# Mutating an antibody Fv against a DUF2249 protein

Target, a DUF2249 domain-containing protein from Betaproteobacteria: MSPRDLRGLVPPEPMEIILDDVDNGSSGQQLTYVLPHFPGPLIPLLQQRKVSFDSEMLPDMSGVVLKLVLP

Starting Fv: VH: EVQLVESGGGLVKPGGSLRLSCAASGFTFSDYYMHWVRQTPEKRLEWVATINKDGIYTYFPDSVKGRFTISRDNAKNSLYLQMNSLRAEDTAVYYCARENLSDDLLGDMGLDVWGQGTTVTVSS VL: DIVMTQTPLSLSVTPGQPASISCKSSQRVSKKGLPTYLNWYLQKPGQSPQLLIYYASNRFSGVPDRFSGSGSGTDFTLKISRVEAEDVGVYYCMQTFHTPYTFGGGTKVEIK

A model of the two together, with the target as the first chain:
């Protein structure tokens, strides 16, 4: 369950990657990402897909860890 | 008035180097992703480089990766393109362009401001 | 790489008549819930490109409403409802969904 760091990718690649993983993943699968900031635009898309999510700031405040659990 | 002005183009031999500059005015430069786009003599448009708001992340197509470097100085409202190991295929008019403002994760709402371009000719 | 194919290569249009330009991508330039990353530009003679349409169908500020963009998936269209003399130039589509970002080859519009 190693976090996938997406901070070096040009938008919209981070969102495409997360949504591909969500759409192609298995029920109950856990996915973890690092993003440059809280992913506001992604939240409605996760809710529409019934994905559970939680986020927390990295200790050095360089980004956000986003944790997903697929339905 | 929102403006981008490129400079630094010229004639250079293959294998040589050239540094392009782009001066920005009329907007908060540090709020925007910036790009370089070139137009070949055949009038094809090619994306060359992208840099994020604070200059930490840069992006290039394989055709220029390792040879070109994009940078910015937000205190001077300036964008730069360092071009090394130049080839005849790099001959083009080089534009700097501003990406229309969007959330960092959604991305591009088009390149809404372009400079006038600066011409680079790579020839023996 | 996503290849963008524009047709026709050129158009000769009587003033006041409609024009239609096709842009086809080799792959989808969207995903469900995200915008469609397809932009249209006009380059008038002797000028830099200017943005007309972003996200496939959104007119950029100041662009006349005779310009409209449409399409989804891989098939996109720019329409000019009544061509005017100032619309002369080369039109380019561009995708910004996947790097490398790529342009279509251009469609030249002339008045005749």
């Amino acid at each position: 369950m190693s976090p996938r760091d997406l901070r070096g990718l040009v938008p919209p690649e981070p969102m495409e990657i997360i949504l591909d993983d969500v759409d192609n993943g298995s029920s109950g699968q856990q996915l973890t990402y690092v993003l440059p900031h809280f992913p506001g635009p992604l939240i409605p898309l996760l809710q529409q897909r019934k994905v559970s999510f939680d986020s927390e700031m990295l200790p050095d405040m360089s980004g956000v860890v986003l944790k997903l659990v697929l339905p | 008035e929102v403006q981008l002005v490129e400079s630094g183009g010229g004639l250079v031999k293959p294998g040589g180097s050239l540094r392009l500059s782009c001066a920005a005015s009329g907007f908060t430069f540090s709020d925007y992703y910036m790009h370089w786009v070139r137009q070949t003599p055949e009038k094809r448009l090619e994306w060359v480089a992208t840099i994020n708001k604070d200059g930490i992340y840069t992006y290039f197509p394989d055709s220029v990766k390792g040879r070109f470097t994009i940078s910015r100085d937000n205190a001077k409202n300036s964008l730069y393109l360092q071009m090394n190991s130049l080839r005849a295929e790099d001959t083009a008019v080089y534009y700097c362009a501003r990406e229309n403002l969007s959330d960092d994760l959604l991305g591009d709402m088009g390149l809404d401001v372009w400079g006038q371009g600066t011409t680079v000719t790579v020839s023996s | 790489d996503i290849v963008m194919t524009q047709t026709p290569l050129s158009l000769s249009v009587t003033p006041g008549q409609p024009a239609s330009i096709s842009c086809k991508s080799s792959q989808r330039v969207s995903k469900k819930g995200l915008p469609t990353y397809l932009n249209w530009y006009l380059q008038k003679p002797g000028q830099s490109p200017q943005l007309l349409i972003y996200y496939a169908s959104n007119r950029f500020s100041g662009v006349p409403d005779r310009f409209s963009g449409s399409g989804s998936g891989t098939d996109f269209t720019l329409k000019i409802s009544r061509v005017e003399a100032e619309d002369v130039g080369v039109y380019y589509c561009m995708q910004t969904f996947h790097t490398p970002y790529t342009f279509g080859g251009g469609t030249k519009v002339e008045i005749k």

The site combined two proline-rich target loops, G8 to P12 and P36 to P39, with neighbouring helices. These offered nonpolar surface at M15, L19, P41 and L45, an acidic stripe at E16, D20 and D23, and a positive charge at R49. Antibody residues are marked VH or VL and numbered sequentially along each chain; unmarked residues belong to the target.

In the starting design, VH Y33, VH Y57 and VH Y59 lay along the first loop, while VH L105 and VH L106 covered the region around M15, P39 and P41. VL K31 and VL H98 met the acidic stripe. Each step was compared with the parent, the best design up to that point. None of these antibodies was made or assayed, so all structures and outcomes are computed.

Step 1. VH Y57->E + VH L105->F + VH L106->Y was predicted to bind far worse. It removed a CDR-H2 ring that had rested on R7 and G8 and enlarged both CDR-H3 leucines beside M15. The variant could not be placed reliably on the target, and no single mutation could be blamed.

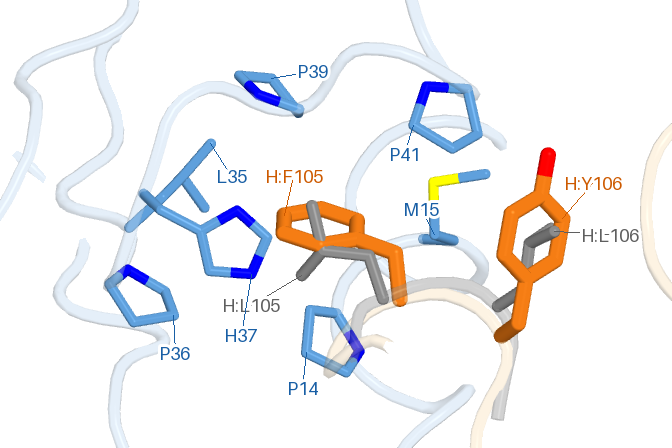
VH L105->F + VH L106->Y near M15, P39 and P41, with old side chains gray, new ones orange and target residues blue. Dashes in these pictures mark polar contacts in a single prediction; the discussion ignores those that don't recur across predictions.

Step 2. VH Y57->D was predicted to bind better and became the parent. The short aspartate kept contact with G8 but gave up R7. Nearby, VH Y59 gained a hydrogen bond to the G8 backbone, while VL L34 reached E16 and VL Y101 drew back from V10. Removing the ring may have let CDR-H2 settle more closely against the target loop.

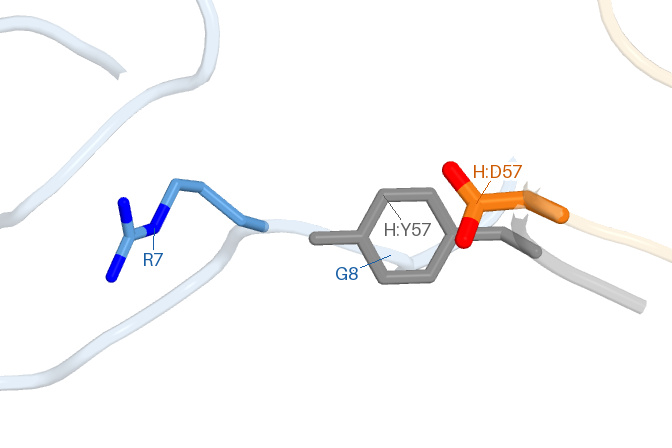
VH Y57->D beside R7 and G8.

Step 3. With VH D57->R + VH G107->P, the Fv was predicted to bind much worse, and its position on the target became uncertain. Arginine reversed the charge next to G8, and proline stiffened a CDR-H3 position that had only grazed P11. Either could have upset the fit.

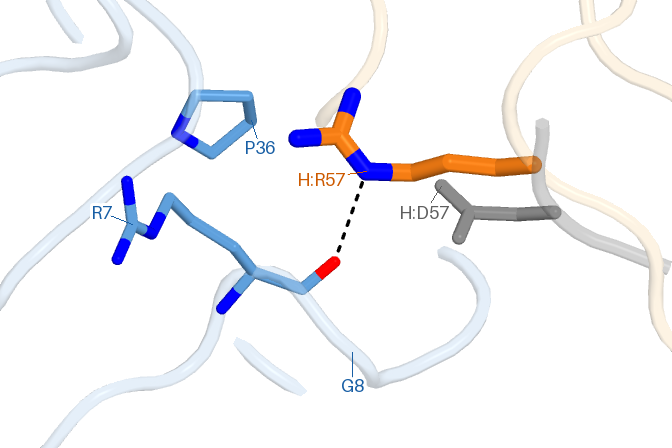
VH D57->R with R7, G8 and P36.

Step 4. VH Y33->V + VH D57->N + VL L34->D was predicted to bind far worse and gave no dependable complex. The ring on P11 and the charge beside G8 were both gone. An acid also replaced a leucine lying against M15, E16 and L19, where burial and repulsion would plausibly penalize it.

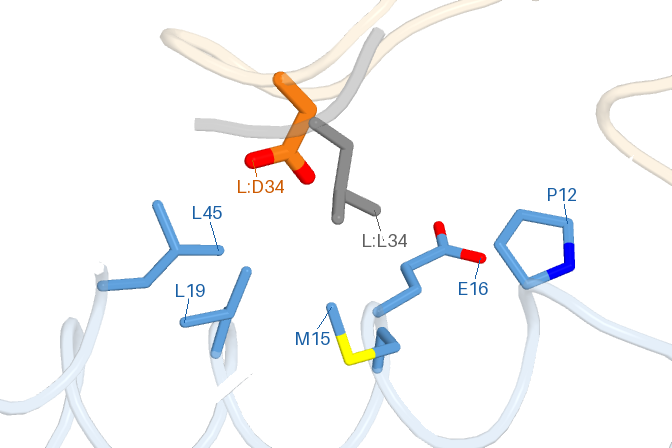
VL L34->D, overlaid on the parent's pose, near M15, E16 and L19.

Step 5. The pair VH G107->Y + VL G33->P was predicted to bind much worse. These glycines had brushed P11 and L45, respectively. Glycine allows tight spaces and backbone turns that other residues cannot manage, which may have mattered, but the model was too uncertain to show it.

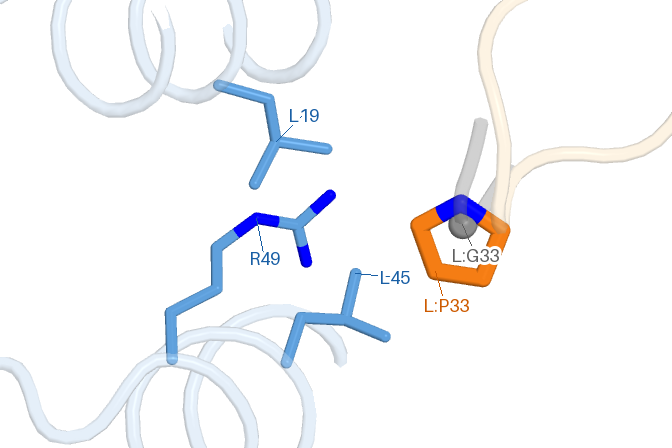
VL G33->P near L19, L45 and R49.

Step 6. Predicted binding was far worse for VH Y33->V + VH G107->E + VL Y37->H, which found no convincing pose. In the parent, the tyrosines had lain against P11 and P12. Aromatic faces pair well with proline rings, so shrinking them while adding a charge near P11 may have spoiled that match.

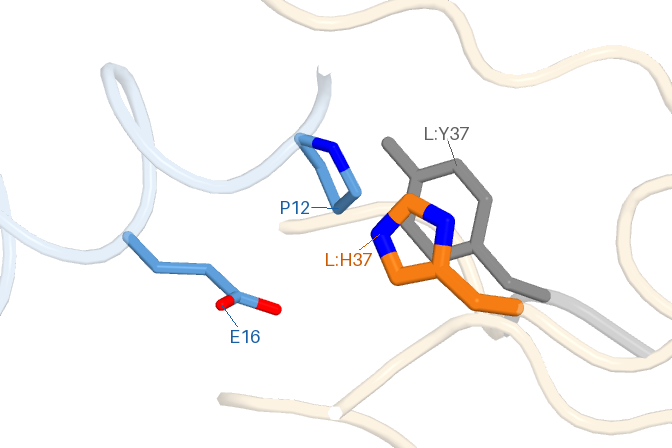
VL Y37->H beside P12 and E16.

Step 7. In CDR-L3, VL H98->Y + VL Y101->I was predicted to bind far worse. The histidine had hydrogen-bonded to E16, whereas the original tyrosine had only skimmed V10 and P11. Losing that bond was a possible cause, although the new contacts could not be established.

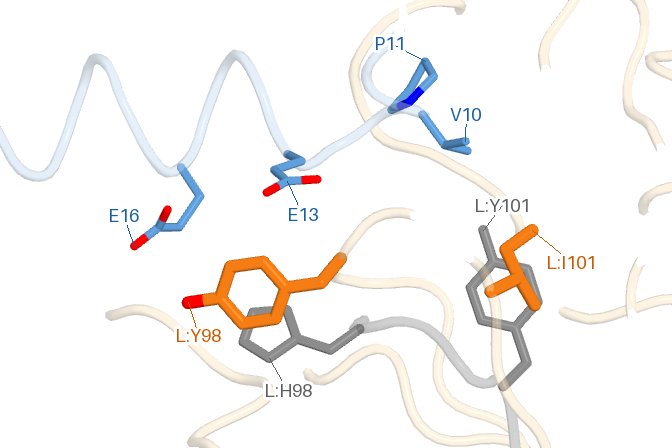
VL H98->Y + VL Y101->I with V10, P11, E13 and E16.

Step 8. On its own, VH L106->Y was predicted to bind worse. Leucine had sat against P41, and with tyrosine no trustworthy arrangement emerged. This nonpolar spot may have had little room for a larger, hydroxyl-tipped ring, which could also have contributed to step 1.

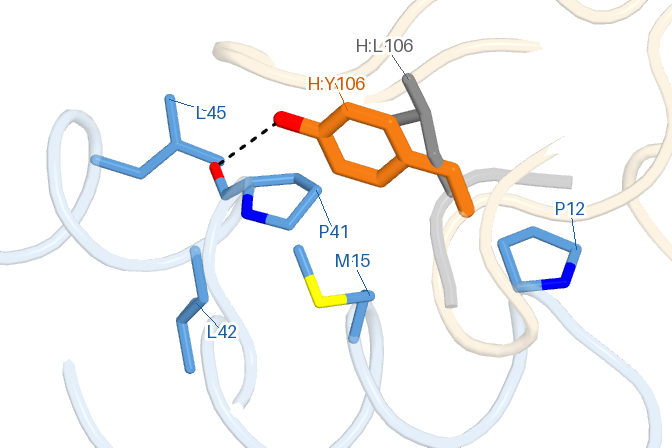
VH L106->Y among M15, P41, L42 and L45.

Step 9. VH Y33->P + VL K31->R was predicted to bind worse than the parent. Proline lost the tyrosine's contact with P11. Arginine kept the salt bridges to D20 and D23 and added a hydrogen bond to the L19 backbone, though it left E16 and approached the positive R49. The missing ring seemed the likelier cost, but the pair did not separate the two effects.

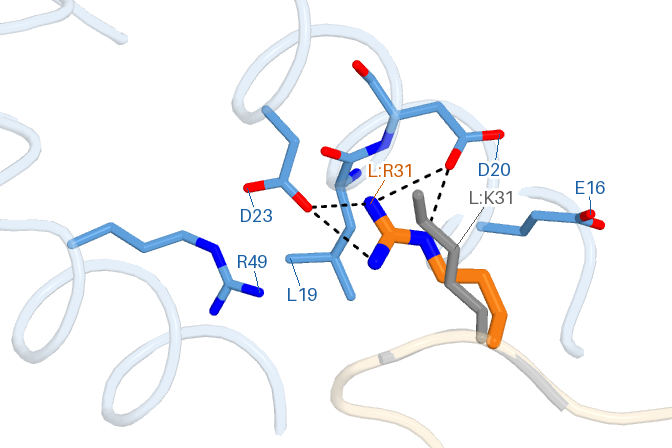
VL K31->R with E16, L19, D20, D23 and R49.

Step 10. The single mutation VH D57->S was predicted to bind worse. Serine scarcely reached G8, against which aspartate had packed. Small size alone therefore seemed insufficient here, and aspartate's extra reach or its charge probably helped.

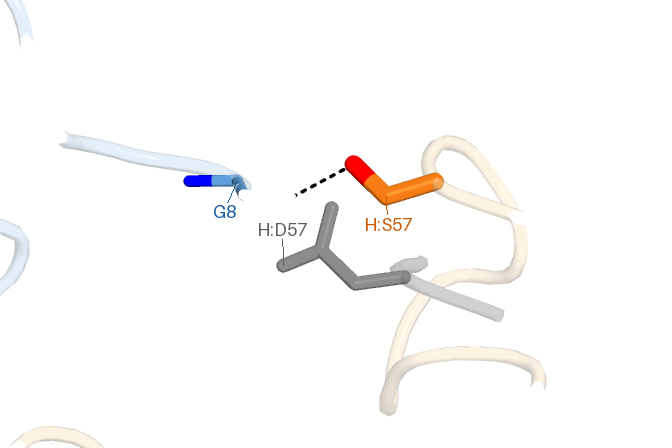
VH D57->S beside G8.

Step 11. For VH Y59->M + VL F97->H, the prediction was far worse binding, with no reliable structure. The tyrosine had bonded to the G8 backbone and covered L9 and V10, and the phenylalanine had rested on P12 and E16. A flexible thioether and a smaller, polar ring may have been poor substitutes for those broad faces.

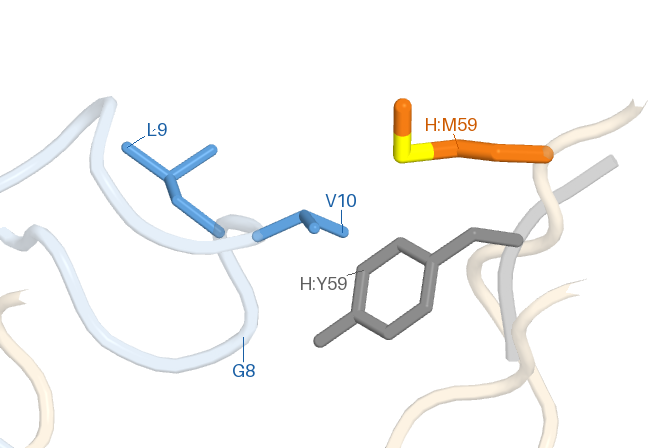
VH Y59->M along G8, L9 and V10.

Step 12. VH Y59->W + VH L105->F + VL K31->R was predicted to bind far better, and all three mutations were carried forward. Tryptophan preserved the G8 hydrogen bond and the packing on L9 and V10. Phenylalanine gave up P14 but added L35, F38 and P41 while keeping M15, P36, H37 and P39, suggesting that it filled this largely nonpolar patch more fully. Arginine behaved as in step 9. None could be credited alone, but two had appeared in losing combinations, so a failed group need not rule out its members.

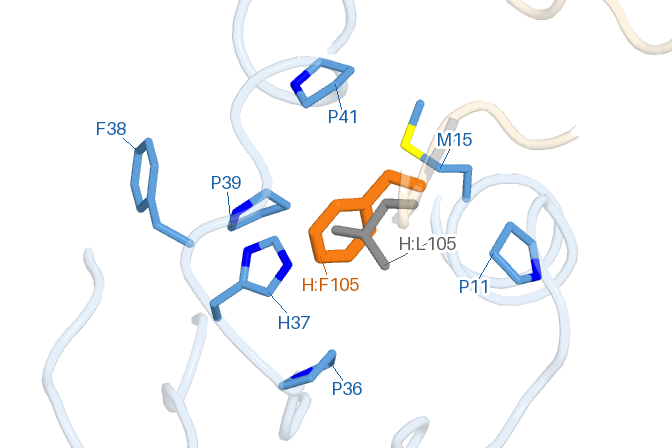
VH L105->F among M15, P36, H37, F38, P39 and P41.

Step 13. VL F97->R was predicted to bind about as well as the parent and was not kept. Arginine exchanged packing on P12 and E16 for a salt bridge to E16, while VL H98 lost its hydrogen bond and packing there. The new charge pair apparently only made up for what it displaced.

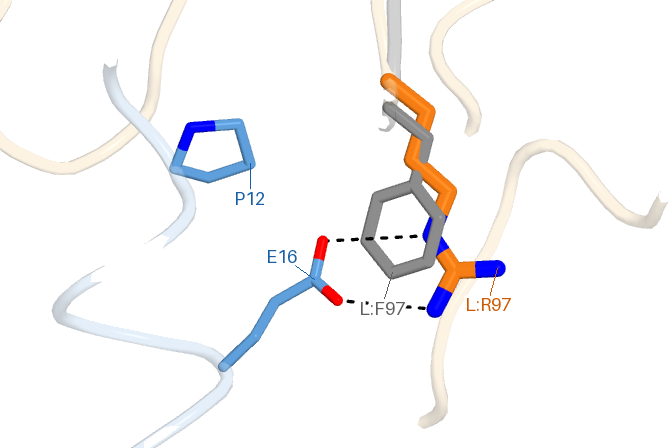
VL F97->R beside P12 and E16.

Step 14. VL H98->N + VL Y101->F was predicted to bind much worse. Asparagine made no lasting contact where histidine had held E16. Phenylalanine packed against V10, and among other shifts VL R31 gained a salt bridge to E16 but lost its bond to L19. The gains apparently fell short, with the missing histidine a plausible main cost.

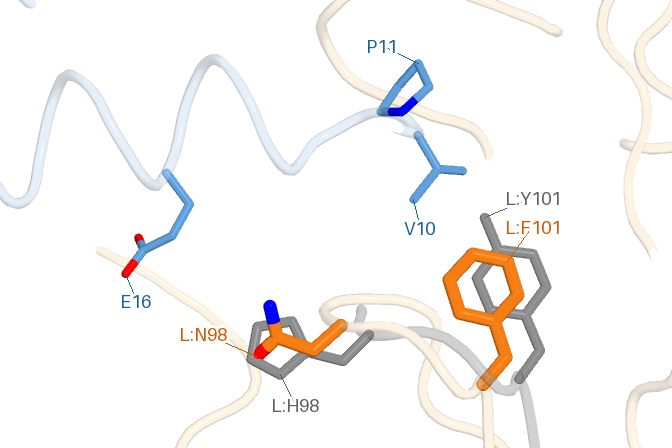
VL H98->N + VL Y101->F with V10, P11 and E16.

Step 15. Combining VL L34->Y + VL H98->N gave an Fv predicted to bind far worse, with no clear docking arrangement. It again removed the histidine that bonded to E16. Tyrosine may also have crowded the space that leucine had occupied among P12, M15, E16 and L19.

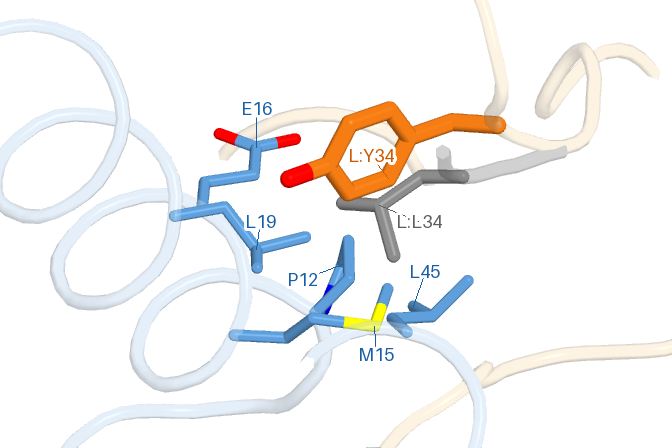
VL L34->Y among P12, M15, E16, L19 and L45.

Step 16. VH I56->A + VL G33->D was predicted to bind better and became the parent. Where glycine had hardly met L45 and R49, aspartate packed against the first and formed a salt bridge with the second, although VL K32 now brought a like charge near R49. Neither side chain at VH position 56 held a steady target contact. Aspartate was thus the likelier contributor, though it was not tried alone.

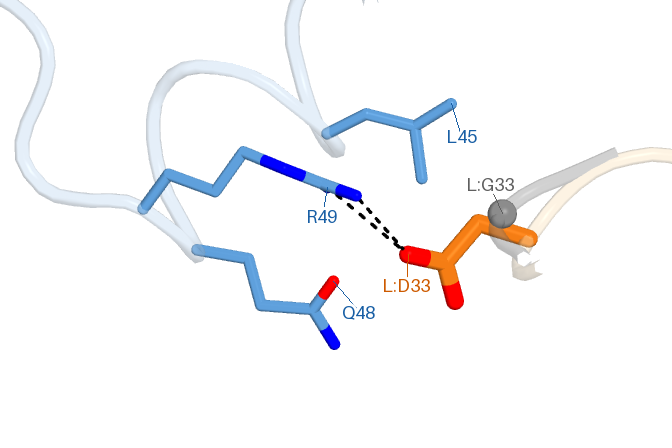
VL G33->D beside L45, Q48 and R49.

Step 17. With VH F105->I, the Fv was predicted to bind worse. Isoleucine retained M15, P39 and P41 but lost the stretch from L35 to F38, and VL H98 lost its packing on E16. The smaller, branched side chain apparently could not span the patch as the ring had.

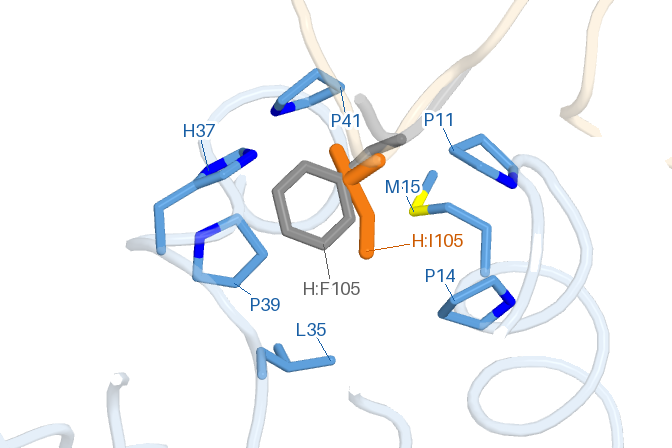
VH F105->I among M15, L35, H37, P39 and P41.

The best design came from step 16 and was predicted to bind far better than the start, with a confidently modelled interface. It carried VH I56->A + VH Y57->D + VH Y59->W + VH L105->F + VL K31->R + VL G33->D.

Final Fv: VH: EVQLVESGGGLVKPGGSLRLSCAASGFTFSDYYMHWVRQTPEKRLEWVATINKDGADTWFPDSVKGRFTISRDNAKNSLYLQMNSLRAEDTAVYYCARENLSDDFLGDMGLDVWGQGTTVTVSS VL: DIVMTQTPLSLSVTPGQPASISCKSSQRVSRKDLPTYLNWYLQKPGQSPQLLIYYASNRFSGVPDRFSGSGSGTDFTLKISRVEAEDVGVYYCMQTFHTPYTFGGGTKVEIK

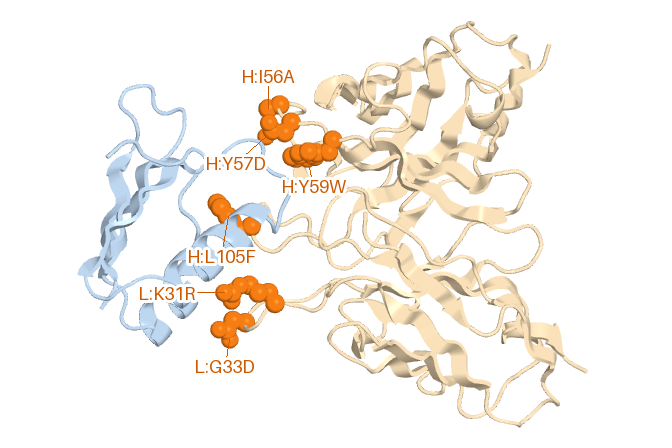
The final complex, with the target pale blue, the Fv pale orange and side chains that differ from the start as orange spheres.

Against this target, the predictions favored aromatic side chains on the proline-rich loops: VH F105 across the patch around P36 to P39, VH W59 along G8 to V10, VH Y33 on P11 and VL Y37 on P12. Leucines suited the adjoining nonpolar surface, with VH L106 on P41 and VL L34 on M15 and L19. VL F97 tolerated arginine without gain.

The favored polar groups complemented their neighbours, with VL R31 facing D20 and D23, VL D33 facing R49 and VL H98 hydrogen-bonding to E16. VH D57 was preferred to tyrosine or serine, although the final contacts did not explain why.

The clearest mutations to avoid, because each was tried alone, were VH L106->Y, VH F105->I and VH D57->S. Combinations argued less directly against replacing VH Y33, VH G107, VL L34 or VL H98, and against introducing proline into the binding loops.